Side-chain choices in a minibinder against endoribonuclease L-PSP

The target is endoribonuclease L-PSP from Pseudomonadota. Its binding site is made almost entirely of loops, and the binder facing them is a helical protein of 67 residues.

Target sequence: MTETSHVALQCITAPNVPPPAGHYSHAVKTDNWVFVSGVLPVTVTPEADFAAQTEAALRQCQQILAAAGCGWPQVAQCTAYIVGITHWPVFNQLYAHYLQHHKPARAVVRVPALHHGYLIEIQLTAVVTSPQSPPLAERHRES

Starting binder: NEDLTDEQKAYVEKTAKALFPYREWFFENGLLDEEDLRLIRKVASGEPLTESEARRLYRRFKKINAQ

In silico complex, binder last:
């Protein structure tokens, strides 16, 4: 490859999502790629039931994607880490509700424990297909 | 005014520690007030809560989960 993009990594912090409590960003964007850090459902307590934790994690993911300029349709890969073998059906139901007809690459991984005792953590990679400049109609409207 | 069970006290302590790094976000979003922050900080420093203090946090954490 004779030429490579030199766009710096852009660290994304989503408003209205609890800021990172460690040495990481909510997401990192470079070119069209968005790498979302593992999201724990920190808008609820670790003792919330699994459905509430899953909904909180998915909503945080949605807000982080939006801060990076994208949404669920741009998600290329999703890995979910779940504590508790019986939670799989609830995850599938809530996940499908948020993703609608979009079906990214997916892994659901059962783990022994997650930080702070949470029951789910979700990590995403998205691809922002930058439309070329907004359509001419939109551009004229803005000017 | 009912005393918390040992399980409920453990829940309060564990939750206060877990939310401690995020306490400012909860405060800015109206989910915790100043007294809640004081109590969460108290737990994080290892200082015991009185029964009424623990009950206050217990009720608060239950409300957060019901949002």
């Amino acid at each position: 490859m004779t030429e490579t993009s030199h766009v710096a990594l852009q660290c994304i912090t989503a408003p209205n999502v609890p800021p990172p409590a460690g040495h990481y960003s909510h997401a990192v964007k470079t070119d069209n790629w968005v790498f979302v850090s593992g999201v724990l459902p920190v808008t609820v307590t670790p003792e919330a039931d699994f459905a509430a934790q899953t909904e909180a994690a998915l909503r945080q993911c949605q807000q982080i994607l939006a801060a990076a300029g994208c949404g669920w349709p741009q998600v290329a890969q999703c890995t979910a880490y779940i504590v508790g073998i019986t939670h799989w059906p609830v995850f599938n139901q809530l996940y499908a509700h948020y993703l609608q007809h979009h079906k990214p690459a997916r892994a659901v991984v059962r783990v022994p424990a997650l930080h702070h005792g949470y029951l789910i953590e979700i990590q995403l990679t998205a691809v922002v297909t930058s439309p070329q400049s907004p359509p001419l109609a939109e551009r004229h409207r803005e000017s | 005014n009912e005393d918390l069970t040992d399980e409920q006290k453990a829940y309060v302590e564990k939750t206060a520690k877990a939310l401690f790094p995020y306490r400012e976000w909860f405060f800015e979003n109206g989910l915790l007030d100043e007294e809640d922050l004081r109590l969460i900080r108290k737990v994080a420093s290892g200082e015991p809560l009185t029964e009424s203090e623990a009950r206050r946090l217990y009720r608060r954490f239950k409300k957060i989960n019901a949002q």

The site includes target residues Asn16 to Ala21, Val42 to Ala48, and His116. All structures and effects on binding here are computed rather than measured, with each outcome reflecting how a model rates the predicted interface. Every substitution is made in the binder, on the best design so far, called the parent sequence.

Q: Binder Asn65, in helix 4, hydrogen-bonds to the backbone and side chain of target Thr45 and touches target Ala48. What does Asn65→Met do?

A: It is predicted to weaken binding greatly, and no reliable pose emerges. Methionine lacks asparagine's amide, so the likely cost is the hydrogen bonding to this loop.

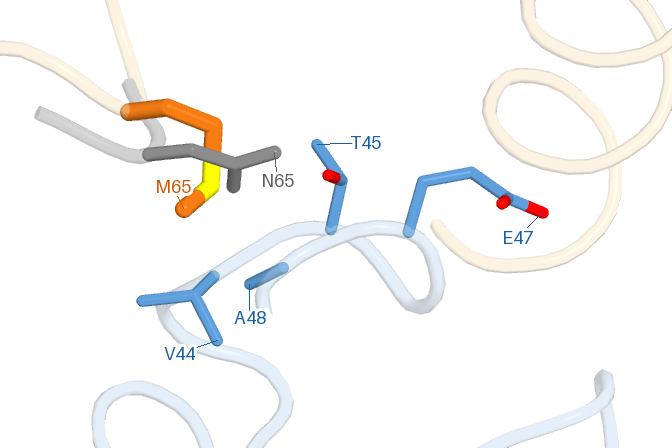
Asn65→Met near target Thr45 and Ala48, with the old side chain gray, the new one orange and target residues blue. Here and below, any dashes link polar atoms that lie close in one sampled model; only those that persist from model to model count as bonds in the text.

Q: Binder Tyr11 rests against target Glu47, and binder Phe26 against target Thr43. How does Tyr11→Glu with Phe26→Asp fare?

A: The pair is expected to hurt badly, leaving the binder's placement uncertain. Repulsion from target Glu47 and the loss of an aromatic contact are both plausible causes, which this trial cannot separate.

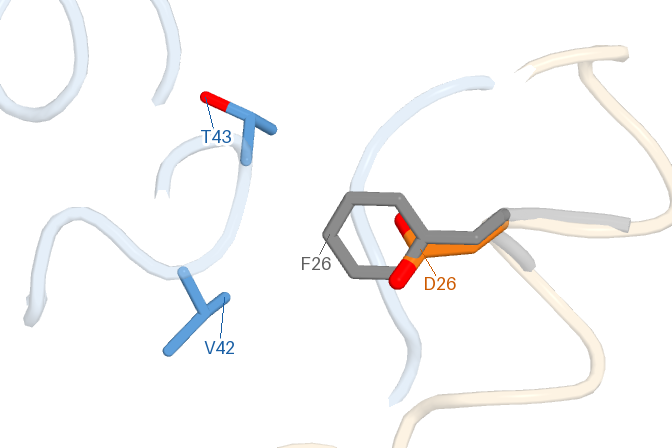
Phe26→Asp overlaid on the parent pose, beside target Val42 and Thr43.

Q: Binder Trp25, in helix 2, hydrogen-bonds to the backbone of target Asn16 and lies against target Pro18 and Thr43. What follows from Trp25→Ser?

A: Predicted binding is much weaker, with no dependable pose. Serine is probably too small to span two target loops as the indole ring does.

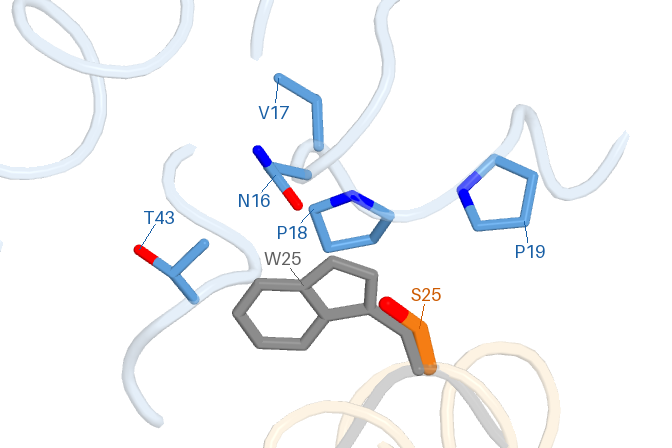
Trp25→Ser overlaid on the parent pose, near target Asn16, Pro18 and Thr43.

Q: Binder Asn65 hydrogen-bonds to target Thr45, and the binder's terminal Gln67 to the backbone of target Thr43. What about Asn65→Asp with Gln67→Glu?

A: Together they are expected to hurt. The binder adopts a different pose, where its Asp65 hydrogen-bonds to target Ile85 and Thr86 and its Glu67 makes a backbone hydrogen bond with target Arg110. These contacts apparently do not make up for the original ones.

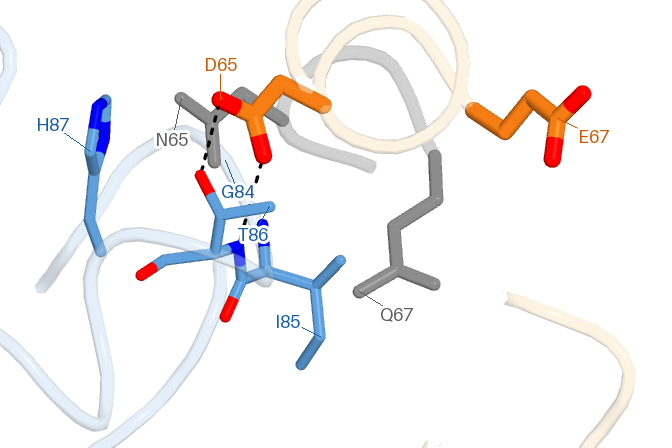
Asn65→Asp and Gln67→Glu, with target Gly84 to His87.

Q: Binder Pro21, in the loop after helix 1, contacts target Ala21. What is the effect of Pro21→Lys?

A: It is predicted to weaken binding, and the pose becomes uncertain. Proline may both stiffen this turn and offer a compact nonpolar surface, roles a flexible, charged lysine would fill poorly.

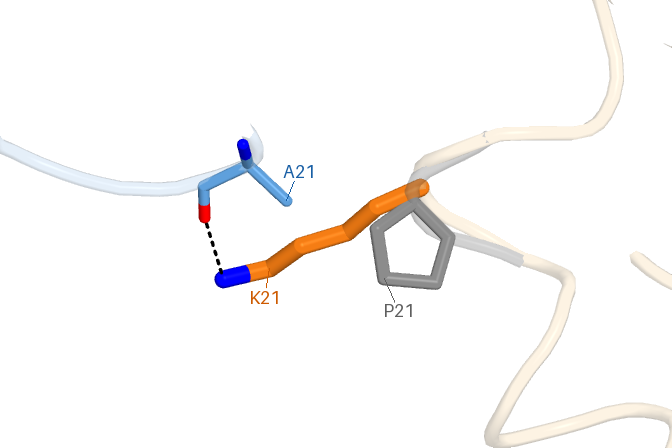
Binder Pro21→Lys beside target Ala21.

Q: What if Asn65→Asp is made alone, changing the amide that hydrogen-bonds to target Thr45?

A: This too is expected to hurt. Binder Asp65 again lands by target Gly84, Ile85 and Thr86, so this substitution suffices to change the pose. Aspartate has asparagine's shape, but its charged side chain cannot donate a hydrogen bond, which the original site probably requires.

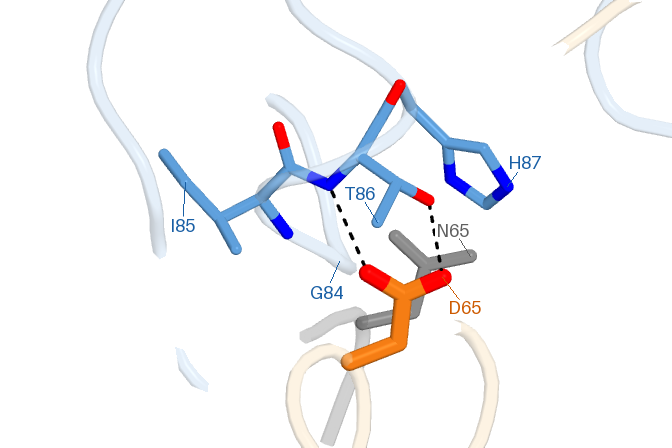
Asn65→Asp with target Gly84, Ile85 and Thr86.

Q: Binder Ala18, in helix 1, sits against target Pro46 and His116, while binder Ile64 grazes target Thr43 to Thr45. How does Ala18→Gln with Ile64→Ala turn out?

A: The combination is predicted to weaken binding sharply, and the binder cannot be placed reliably. Glutamine may crowd a space suited to a methyl group, though losing isoleucine's bulk could also matter.

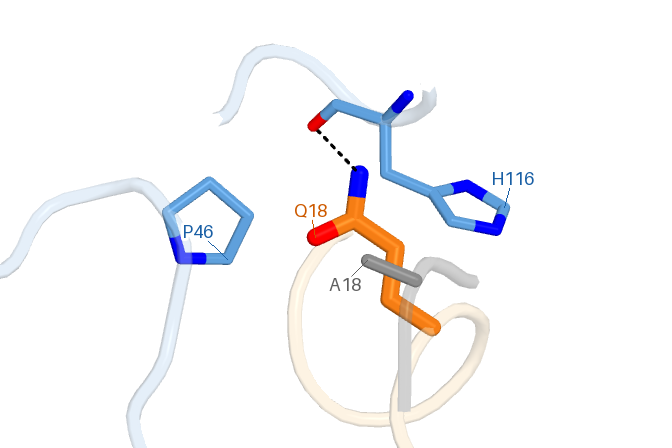
Ala18→Gln near target Pro46 and His116.

Q: Binder Tyr11, in helix 1, leans on target Glu47. What happens with Tyr11→Lys?

A: It is predicted to strengthen binding greatly, and the variant becomes the parent sequence. Binder Lys11 only brushes target Glu47, while binder Thr15 gains a hydrogen bond to that glutamate. A positive charge near the acid is a plausible benefit, although the direct contact is too faint to explain so large a gain.

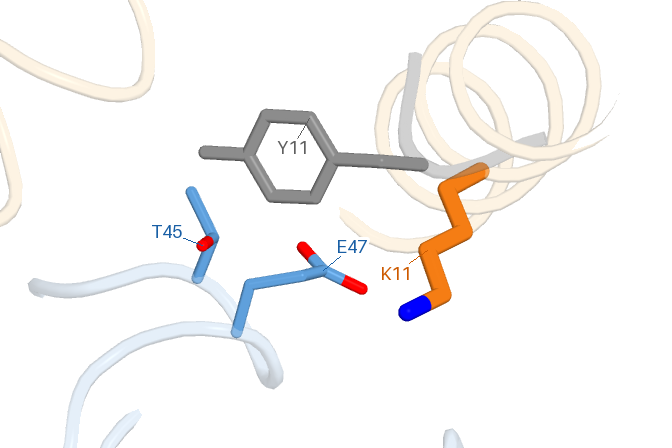
Tyr11→Lys beside target Thr45 and Glu47.

Q: Binder Trp25 now meets target Asn16, Val17, Pro18 and Thr43, and binder Asn65 still hydrogen-bonds to target Thr45. What comes of Trp25→Tyr with Asn65→Arg?

A: The pair is expected to hurt severely, and no trustworthy pose results. Tyrosine is aromatic but places its polar group differently, and arginine is much longer than asparagine. Either mismatch could be responsible.

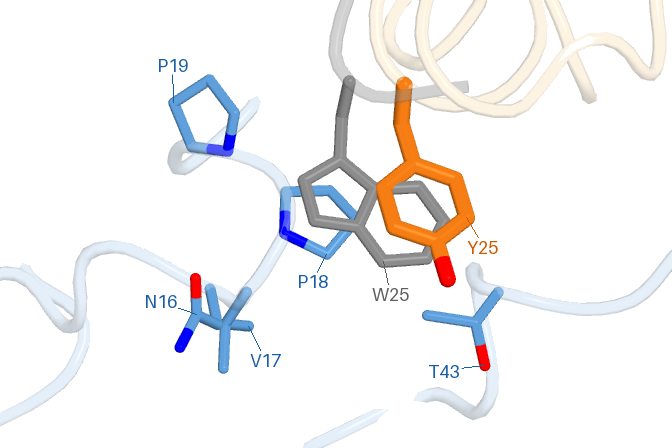
Trp25→Tyr near target Asn16 to Pro19 and Thr43.

Q: At the same binder positions, facing target Pro18 and Thr45 respectively, how do Trp25→Leu and Asn65→Ser perform together?

A: They are predicted to weaken binding by a wide margin, with the pose unresolved. Leucine lacks the flat ring and its hydrogen-bond donor, and serine may not reach as far as the amide, but their separate effects are unknown.

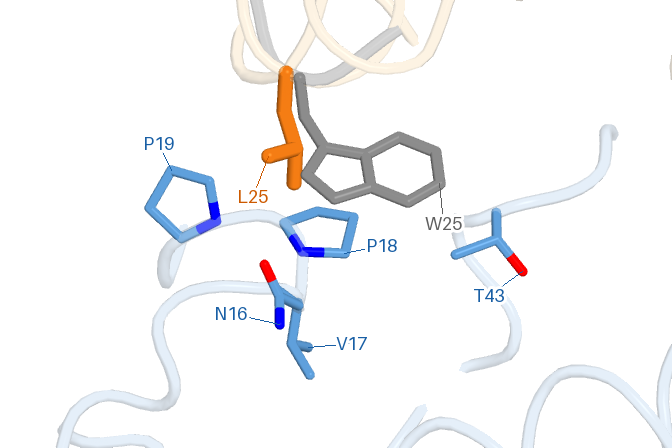
Trp25→Leu overlaid on the parent pose, near target Asn16, Pro18 and Thr43.

Q: In this parent sequence, binder Lys14 in helix 1 just grazes target His116. What does Lys14→Arg do?

A: Predicted binding is about the same, and the parent sequence keeps lysine. The arginine makes no lasting target contact. Exchanging one positive side chain for another probably matters little where contact is so light.

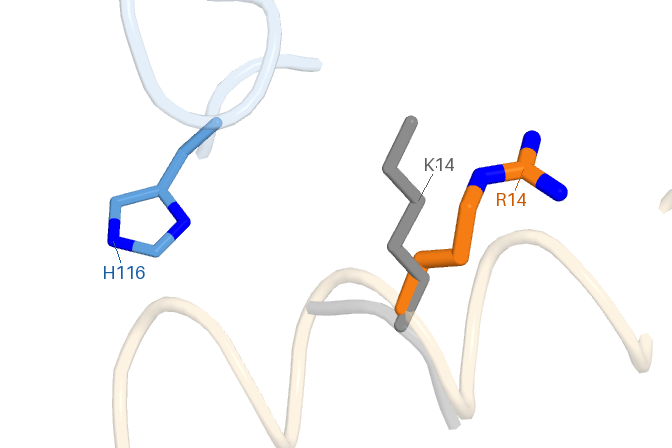
Lys14→Arg near target His116.

Q: Binder Lys11 lightly contacts target Glu47, and binder Phe26, in helix 2, rests on target Thr43. What about Lys11→Met with Phe26→Val?

A: This is expected to hurt a great deal. Binder Met11 lies against target Glu47 and binder Ala18 gains contact with target Pro46, but binder Val26 has no steady partner on the target. The lost charge, the lost ring or both seem to outweigh the added packing.

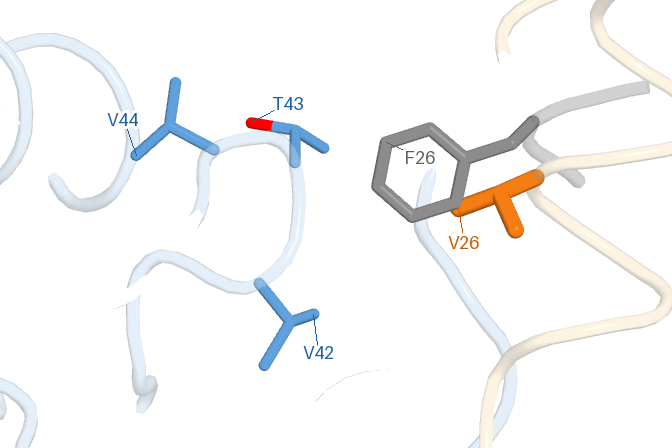
Phe26→Val beside target Val42, Thr43 and Val44.

Q: Binder Trp25 and Asn65 hydrogen-bond to target Asn16 and Thr45, respectively. What results from Trp25→Met with Asn65→Tyr?

A: Binding is predicted to weaken greatly, and there is no reliable pose to inspect. Methionine cannot supply the indole's hydrogen bond, and tyrosine may be too bulky for the asparagine's place.

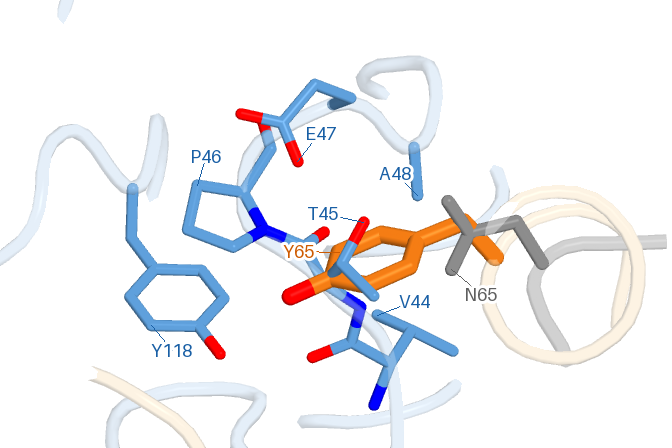
Asn65→Tyr overlaid on the parent pose, near target Val44 to Ala48 and Tyr118.

Q: And Trp25→Met alone, replacing the ring that lies against target Val17, Pro18 and Thr43?

A: Even with binder Asn65 intact, it is expected to hurt badly, and placement stays uncertain. Since serine also fares poorly, the position seems to need a broad ring, its hydrogen bond or both, beyond mere hydrophobicity.

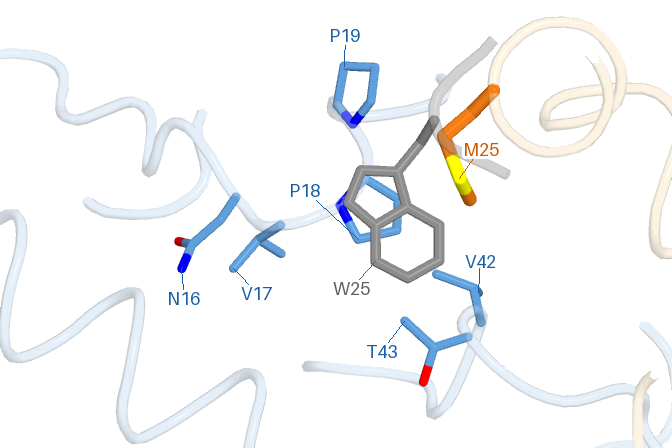
Trp25→Met near target Asn16 to Pro19, Val42 and Thr43.

Q: Binder Phe26 presents its ring to target Thr43. How does Phe26→Gln fare?

A: It is predicted to weaken binding. The glutamine only skims target Val42, and binder Tyr22 loses its contact with target Pro18. The phenyl ring may therefore both cover the target and position its aromatic neighbor.

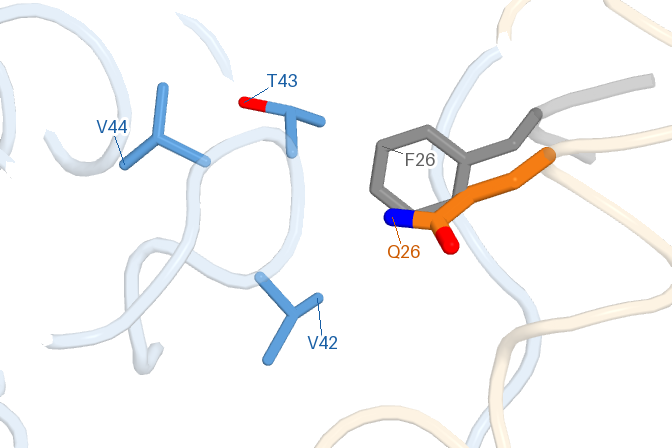
Phe26→Gln beside target Val42, Thr43 and Val44.

Q: Binder Ala18 touches target His116, and binder Pro21 touches target Ala21. What happens with Ala18→Glu and Pro21→Ala?

A: The pair is expected to hurt greatly. The pose shifts, bringing the glutamate against target Val90 and leaving the new alanine without steady contact. A larger, charged side chain may not fit the original space, and the binder's loop may also loosen.

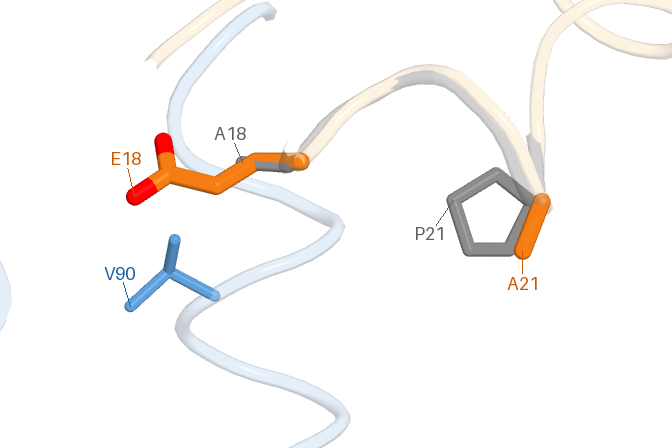
Ala18→Glu and Pro21→Ala, with target Val90.

Q: Binder Thr15, in helix 1, touches target Thr45 and hydrogen-bonds to target Glu47, while binder Glu28, in helix 2, has no regular target contact. What do Thr15→Ser and Glu28→Lys do together?

A: They are expected to help, and both enter the parent sequence. Binder Ser15 touches and hydrogen-bonds to target Thr45. Binder Lys11 now lies against target Glu47 and forms a salt bridge with it, and binder Lys14 gains contact with target Pro46. The smaller serine may let helix 1 settle more snugly. Binder Lys28 makes no steady contact but could act through overall charge, so neither substitution can take sole credit.

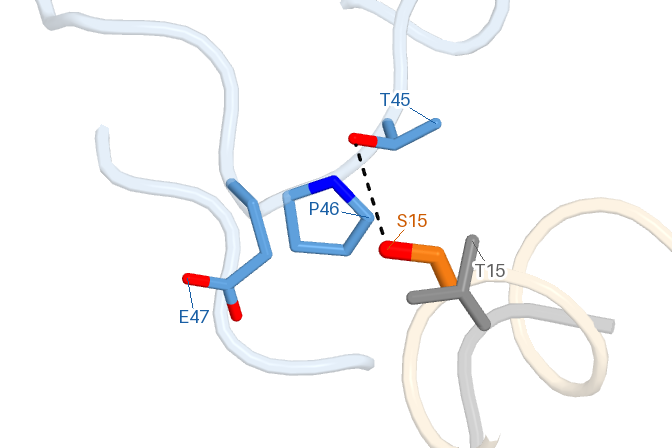
Thr15→Ser near target Thr45, Pro46 and Glu47.

Q: Binder Asn65 retains its hydrogen bonds to target Thr45 and its contact with target Ala48. What is the effect of Asn65→Ala?

A: It is predicted to weaken binding sharply. The alanine keeps only the contact with target Ala48. Binder Ile64 gains packing against target Val44 and Thr45, but binder Lys11 loses its salt bridge. With small, large and acidic replacements all disfavored, the amide itself seems to be what matters.

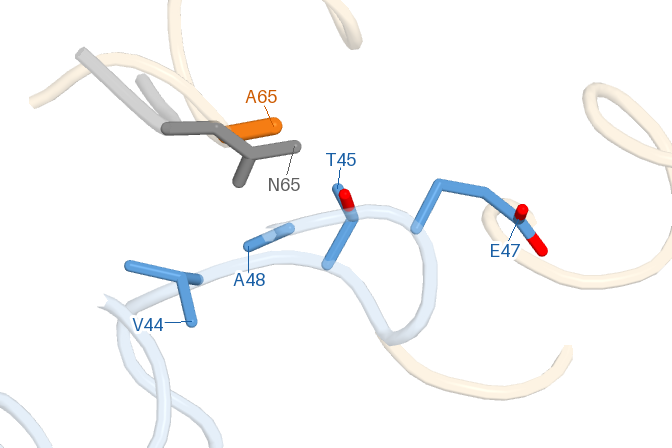
Asn65→Ala beside target Val44, Thr45, Glu47 and Ala48.

The best design overall carries Tyr11→Lys, Thr15→Ser and Glu28→Lys. It is predicted to bind much more strongly than the starting binder, and its interface is modelled with confidence.

Final binder: NEDLTDEQKAKVEKSAKALFPYREWFFKNGLLDEEDLRLIRKVASGEPLTESEARRLYRRFKKINAQ

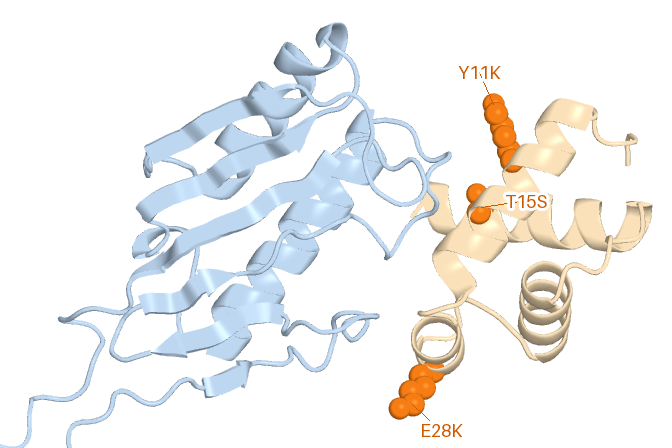
The final complex, with the target pale blue, the binder pale orange and the side chains that differ from the start as orange spheres.

The predictions favor a binder that surrounds target Thr45, with hydrogen bonds from binder Asn65 and Ser15 and nonpolar contact from binder Leu19 and Phe61. The evidence is strongest for asparagine, since the serine arrives only in a pair and the other two are never varied. Near target Glu47 they favor positive charge: binder Lys11 and Lys14 both form salt bridges with it in the final model, and arginine appears tolerated at binder position 14.

Across target Asn16 to Ala21 and Val42 to Thr43, the predictions favor rings: binder Pro21, Trp25 and Phe26, alongside the unvaried Tyr22. The tryptophan packs broadly in the final model without its earlier hydrogen bond, suggesting that its surface is important. Binder position 18, against target Pro46 and His116, is probably best kept small, though only paired substitutions support this. The predictions argue against replacing binder Asn65 or Trp25, putting lysine in place of binder Pro21, or trading binder Phe26 for a polar side chain.